Mutating a minibinder against an archaeal nucleotidyl transferase domain protein

The target was a polymerase nucleotidyl transferase domain-containing protein from unclassified Candidatus Micrarchaeota.

Target sequence: MVSEQDWKTARRFKAGLSKRITVAKLILFGSRARGEGTGDSDFDWIVVSPSFKGIEWHERALKKKVFDAWNAVAPADFICYTPNEFDDCSKRVSIVKKAL

Starting binder sequence: QNFFMRTRMEKDEKGKISLRAEIYIYGKPVLRAEVKPGKVIFREKSYVKDFTDDEKKIYEKAKKDMEKFAKLALKLLQ

Predicted complex (target, then binder):
């Protein structure tokens, strides 16, 4: 059960991301997605975008302005996949997640 | 993909931004870089010493990408 505050934060993040990259999926996972988060809990994001195609891992969050879109509103981790990479990953891993 | 990178942004209690990256090989974390203005710390998991030849090849590629992350992150935090 994702809190109303977390949904508001997620919508603002998605809007900021969409100004910078093509967002195929934005997925919250981890404790906040399970409804187990506290005010201290990290946000855990999977960002899926064709804009990462041909981009090395170190460049994705840093050069594609993912960190800028998040703007340090809370501690957060990001995994930035292309759609193909995400499709491959999702076949092997069961994660409680919330798609936006 | 043989490896992926999980990246992090946070503020410390003084409002300073820090960046972190962690490399995962076959779903296990293997190397972490913590980057602050003018400072980088690398932390490697002990089980890397037990990697197979194939895992070592993947790890060498991942280490190069992590070094690029650290360099770029230091520049961005100047």
């Amino acid at each position: 059960m994702v809190s109303e505050q977390d949904w508001k934060t997620a919508r603002r993040f998605k809007a900021g991301l969409s100004k910078r990259i093509t967002v195929a999926k934005l997925i919250l996972f981890g404790s906040r997605a399970r409804g187990e988060g506290t005010g201290d809990s990290d946000f855990d994001w999977i960002v899926v975008s064709p804009s990462f195609k041909g981009i090395e891992w170190h460049e994705r969050a840093l050069k594609k302005k993912v960190f800028d879109a998040w703007n340090a509103v809370a501690p957060a981790d990001f995994i930035c996949y292309t759609p193909n990479e995400f499709d491959d990953c999702s076949k092997r891993v069961s994660i409680v997640k919330k798609a936006l | 993909q043989n490896f992926f990178m999980r990246t992090r942004m946070e503020k410390d209690e003084k409002g300073k931004i820090s960046l972190r990256a962690e490399i995962y090989i076959y779903g296990k974390p293997v190397l972490r870089a913590e980057v602050k203005p003018g400072k980088v710390i690398f932390r490697e998991k002990s089980y890397v010493k037990d990697f197979t030849d194939d895992e070592k090849k993947i790890y060498e590629k991942a280490k190069k990408d992590m070094e690029k992350f650290a360099k770029l992150a230091l520049k961005l935090l100047q």

All structures and outcomes here are computed predictions that have not been tested by experiment.

Round 1 changed binder Thr7 to Gln and Asp65 to Ser. Thr7, in the first strand, lay against target Phe67 and paired backbones with Phe78, while Asp65, in the second helix, hydrogen-bonded to target Trp57 and His58. The variant showed reduced predicted binding. Gln7 bonded to the target backbone at Trp57, His58 and Ala61, but the shorter Ser65 hardly reached the target, a loss that may have outweighed any gain.

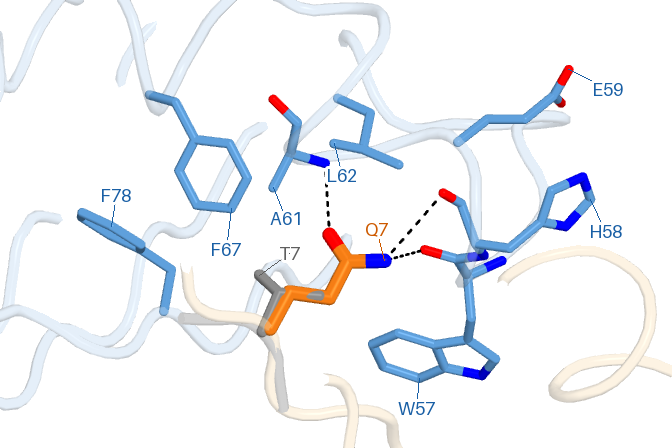
Thr7 to Gln, with the old side chain gray, the new one orange and target residues, including Ala61, Phe67 and Phe78, blue. Here and below, any dashes link polar atoms that lie close in one sampled model; the text follows the consensus of the predictions, so the two can differ.

Round 2 changed Lys11 to Leu and Leu19 to Met, strand residues that touched target Ala72 and Phe67, respectively. Taken together, the mutations appeared to disfavor modelled binding. Leu11 made no lasting contact and Met19 shifted to target Leu62, so leaving the original nonpolar partners may have been the cost.

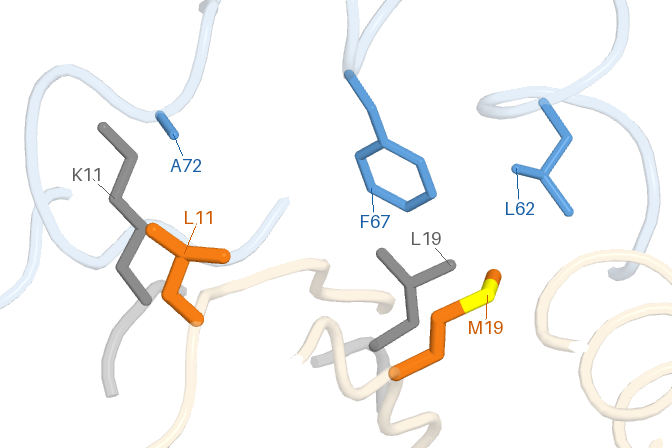
Lys11 to Leu and Leu19 to Met, with target Leu62, Phe67 and Ala72.

Round 3 changed Met5 to Gln and Lys68 to Leu. Met5 rested on target Trp57 and His58, and Lys68 touched His58 and formed a salt bridge with target Glu56. In predicted binding, this was neither a gain nor a loss, and the starting design remained the current lead. Gln5 kept Trp57 and Leu68 kept His58, and the lost salt bridge seemed dispensable.

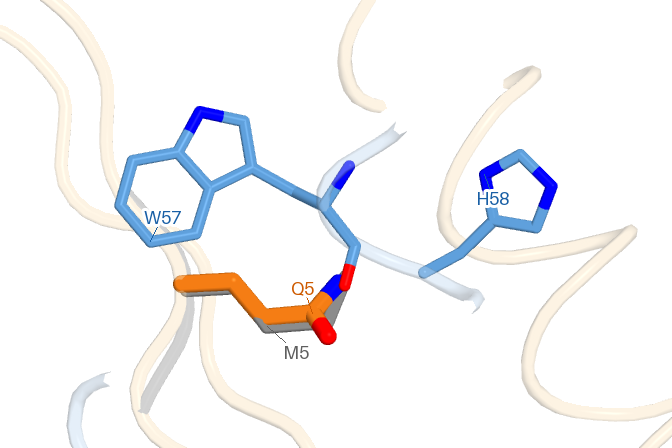
Met5 to Gln beside target Trp57 and His58.

Round 4 changed Phe4 to Ser and Phe69 to Tyr. Phe4 sat against target Trp57, Ile79 and Tyr81, and Phe69 against target His58 and Leu62. The variant was expected to bind far more weakly than the current lead. Tyr69 kept its partners, but Ser4 only grazed the target, and binder Arg6 and Asp65 lost polar contacts. Removing a large ring from a hydrophobic patch was a likely cause, though the added tyrosine hydroxyl may have contributed.

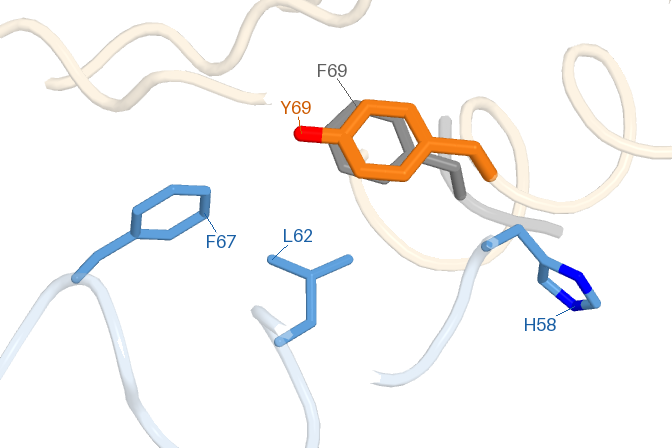
Phe69 to Tyr near target His58, Leu62 and Phe67.

Round 5 changed Thr7 to Tyr and Phe69 to Ile, at positions facing target Phe67 and the His58 and Leu62 patch, respectively. With these mutations, the predicted complex was much weaker. The binder could not be placed reliably, so no contacts could explain the result.

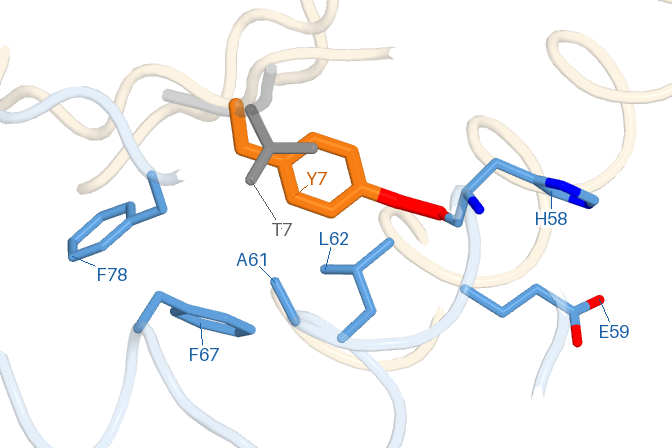
Thr7 to Tyr, with target Ala61, Leu62, Phe67 and Phe78.

Round 6 changed Arg6 to Lys and Lys11 to Met. Arg6 formed salt bridges with target Asp44 and Asp77, and Lys11 touched target Ala72. The variant showed greatly reduced predicted binding. Lys6 bridged only to Asp44, and Met11 left Ala72. Arginine's broad guanidinium group can span neighboring carboxylates, so keeping the charge alone may not have been enough.

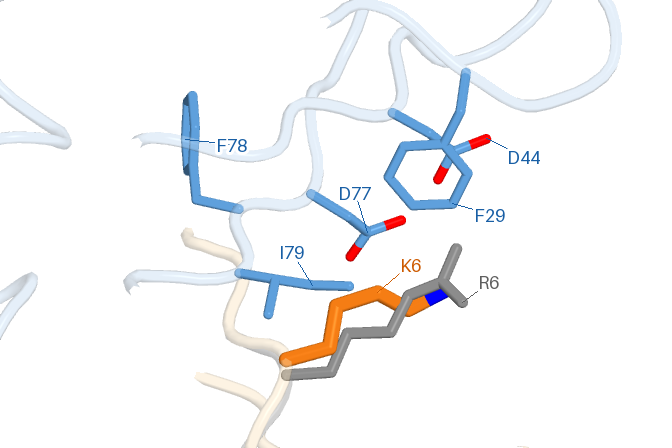
Arg6 to Lys near target Asp44, Asp77 and Ile79.

Round 7 changed Phe3 to Ile and Leu72 to Phe. Phe3 held target Trp57 through packing and a backbone hydrogen bond, and Leu72 touched target Leu62. The pair appeared to disfavor computed binding. Ile3 only brushed Trp57, while Phe72 spread onto target Glu59 and Lys63. Binder Asp65 also lost bonds to Trp57 and His58, suggesting that wider contact nearby could not replace the grip there.

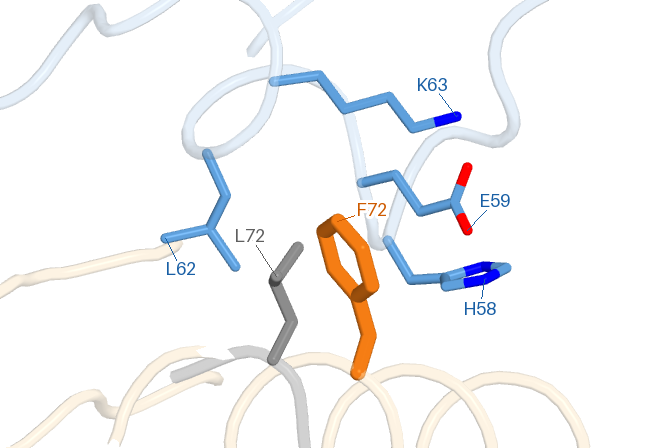
Leu72 to Phe beside target Glu59, Leu62 and Lys63.

Round 8 changed Phe4 to Glu and Arg8 to Lys. Phe4 covered target Trp57, Ile79 and Tyr81, and Arg8 bridged target Asp42 and Asp77. In predicted binding, this was a step backward from the current lead. Glu4 hydrogen-bonded to Tyr81 but left Ile79, and Lys8 lost the Asp77 salt bridge, as Lys6 had. Either loss could have been responsible.

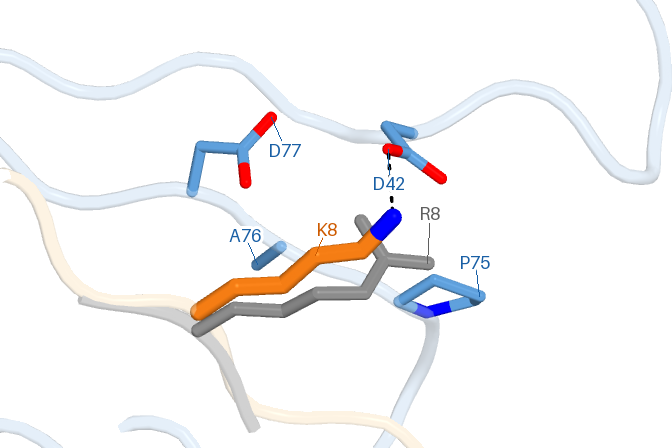
Arg8 to Lys near target Asp42 and Asp77.

Round 9 changed Leu31 to Met in the third strand and Ser46 to Lys in the first helix. Neither original residue had a steady partner on the target. The variant was expected to bind more tightly and became the current lead, carrying both mutations forward. The new side chains also stayed off the target, so contacts did not explain the gain. An effect on the binder's own fold was possible.

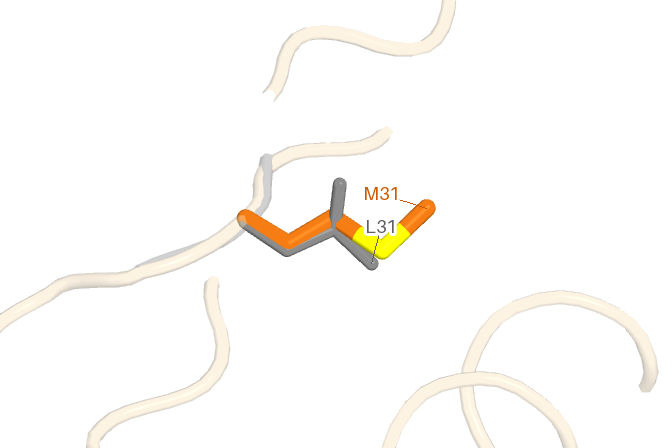
Leu31 to Met, with no target residue close enough to draw.

Round 10 changed Met9 to Ile and Lys68 to Leu. Met9 touched target Phe67 and Ala72 and paired backbones with Ala76, while Lys68 now touched only target His58. With these mutations, the predicted complex was tighter, and both entered the current lead. Ile9 kept the old contacts and added target Phe78, and Leu68 stayed on His58. Isoleucine is hydrophobic and favors strands, which plausibly suited this site, but neither mutation was tested alone.

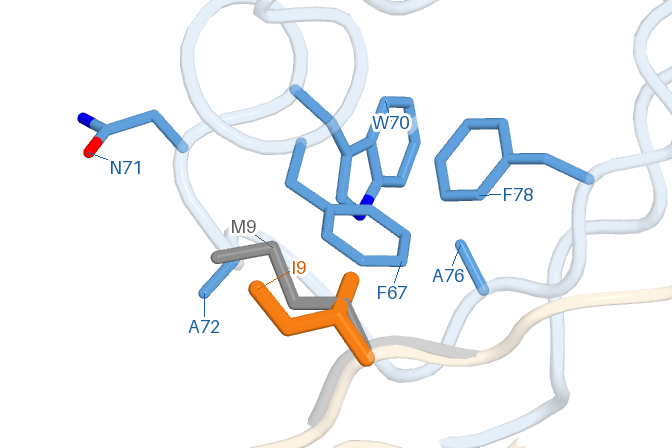
Met9 to Ile among target Phe67, Ala72, Ala76 and Phe78.

Round 11 changed Met5 to Gln and Thr7 to Gln, replacing side chains that lay on target Trp57 and His58 and on target Phe67, respectively. The variant showed lower predicted binding than the current lead. Gln5 lost His58, while Gln7 bonded to the target backbone at Trp57 and Ala61. Burying polar groups strips them of water, a cost the new bonds may not have repaid.

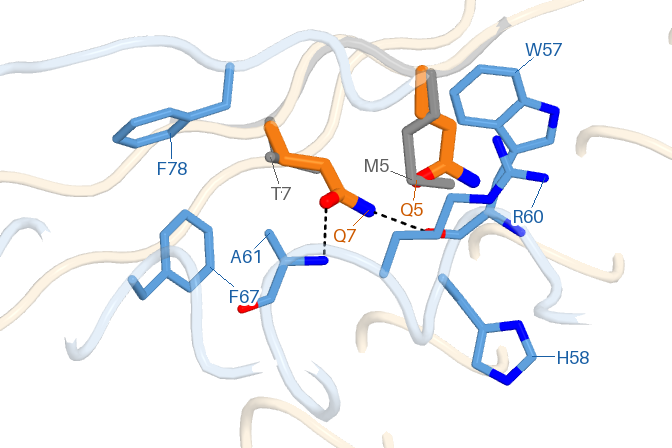
Met5 to Gln and Thr7 to Gln, with target Trp57, His58, Ala61 and Phe67.

Round 12 combined Thr7 to Gln, beside target Phe67, with Val30 to Ala, off the interface in the third strand. Together they appeared to disfavor modelled binding. Gln7 kept Phe67 and bonded to the backbone of target His58 and Ala61, while binder Arg6 lost contact with target Phe29. The longer glutamine or the smaller alanine may have shifted the binder's sheet.

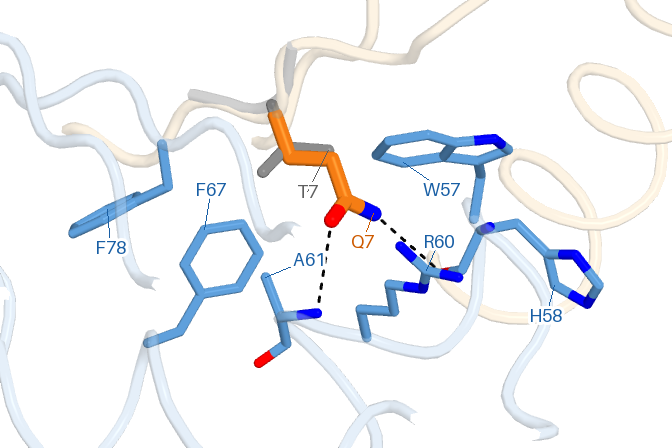
Thr7 to Gln near target His58, Ala61 and Phe67.

Round 13 paired Thr7 to Gln with Leu76 to Ala, whose original side chains touched target Phe67 and Leu62, respectively. Predicted binding was about level with the current lead, which was retained. Gln7 made the same contacts as in round 12, and Ala76 scarcely reached Leu62. This contact near the helix end seemed expendable, unless the two mutations offset each other.

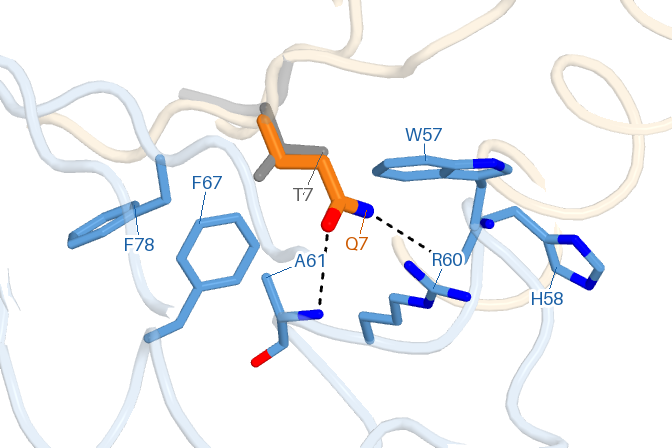
Thr7 to Gln, with target His58, Ala61, Phe67 and Phe78.

Round 14 changed Glu34 to Asp and Glu44 to Gln, both strand positions without lasting target contacts. The variant was expected to bind about as tightly as the current lead and was not kept. Neither new residue engaged the target, consistent with mild changes outside the interface.

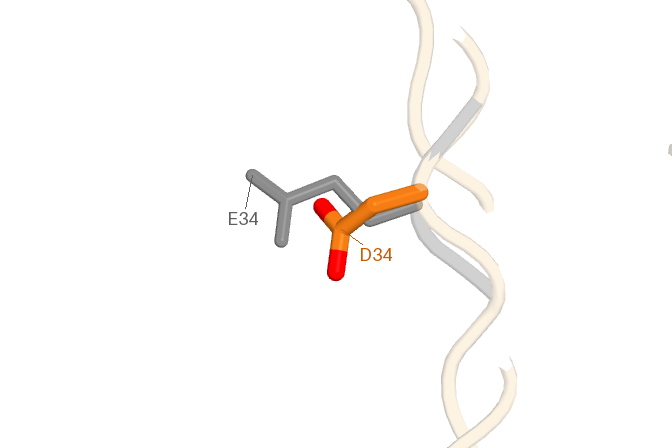
Glu34 to Asp, with no target residue in drawing range.

Round 15 combined Thr7 to Gln, at target Phe67, with Leu74 to Tyr, a second-helix position with no steady target partner. With these mutations, the computed complex was weaker. Gln7 again bonded to target His58 and Ala61, and Tyr74 stayed clear, so the contacts offered no obvious cause.

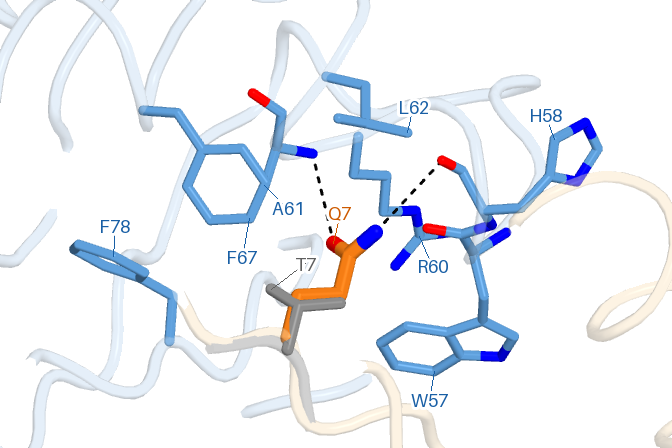
Thr7 to Gln beside target His58, Ala61, Leu62 and Phe67.

Round 16 paired Thr7 to Gln with Ile25 to Val. Thr7 touched target Phe67, whereas Ile25, in the second strand, was off the interface. The variant showed reduced predicted binding. Gln7 repeated its bonds to the target backbone, and Val25 found no target partner. No variant with Gln7 had improved on the current lead, suggesting that its extra hydrogen bonds brought little net benefit.

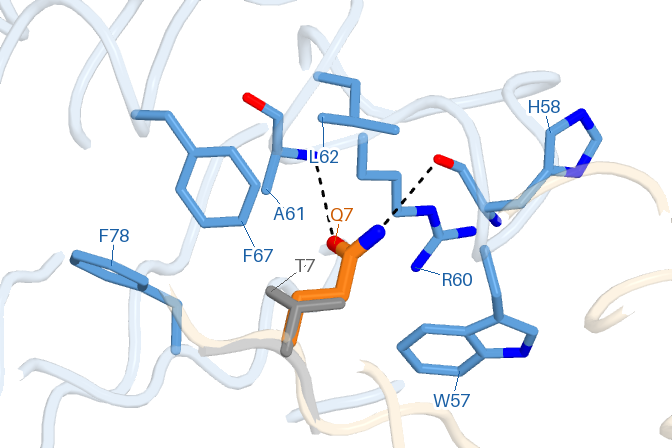
Thr7 to Gln among target Trp57, His58, Ala61 and Phe67.

Round 17 changed Leu68 to Phe and Ala73 to Leu in the second helix. Leu68 rested on target His58, and Ala73 skimmed target Leu62. The pair appeared to disfavor modelled binding strongly. Phe68 left His58, Leu73 gained nothing, binder Asp65 lost a hydrogen bond to His58, and binder Leu72 left Leu62. The added bulk may have unseated the helix.

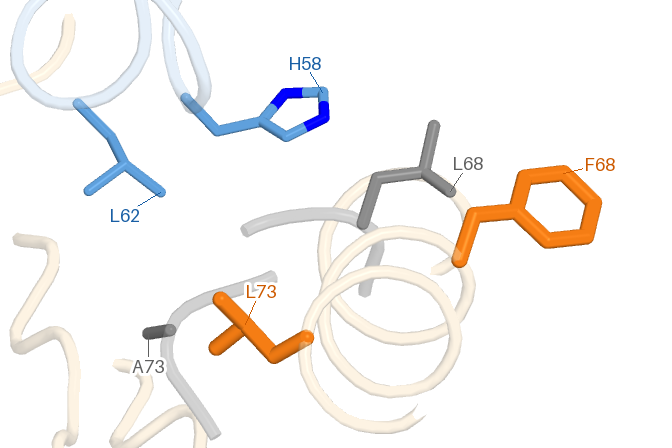
Leu68 to Phe and Ala73 to Leu, with target His58 and Leu62.

Round 18 changed Gln1 to Ser and Tyr24 to Phe. Gln1, at the chain's tip, grazed target Glu85 and Arg92, and Tyr24 lay off the interface. Predicted binding neither rose nor fell appreciably, and the current lead stood. Ser1 merely brushed target Trp57 and Phe24 stayed away, suggesting that both positions were peripheral.

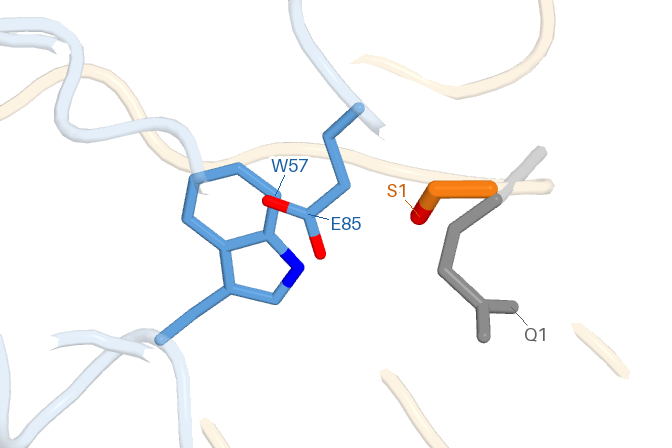
Gln1 to Ser near target Trp57 and Glu85.

The best design came from round 10 and carried Met9 to Ile, Leu31 to Met, Ser46 to Lys and Lys68 to Leu. Its predicted binding was far better than that of the starting design, and its interface was modelled with confidence.

Final binder sequence: QNFFMRTRIEKDEKGKISLRAEIYIYGKPVMRAEVKPGKVIFREKKYVKDFTDDEKKIYEKAKKDMELFAKLALKLLQ

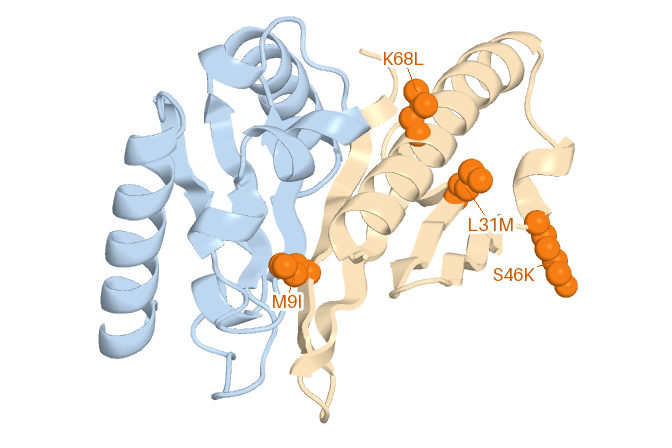
The whole final complex, with the target pale blue, the binder pale orange and side chains that differ from the start as orange spheres.

For this target, the predictions favored a binder strand whose backbone paired with target Phe78 and Ala76 through positions 7 and 9. Along it, they favored aromatic Phe3 and Phe4 against target Trp57, arginines at 6 and 8 for target Asp42, Asp44 and Asp77, compact Thr7 and hydrophobic Ile9 by target Phe67, and Lys11 by target Ala72. On the binder's second helix, they favored Asp65 for hydrogen bonds to target His58, with nonpolar Leu68, Phe69 and Leu72 covering target His58 and Leu62. Because mutations came in pairs, individual assignments remained inferences. With that caution, the predictions argued against lysine in place of either arginine, polar residues at 4, larger residues at 7, serine at 65 and extra bulk on the helix face that met the target.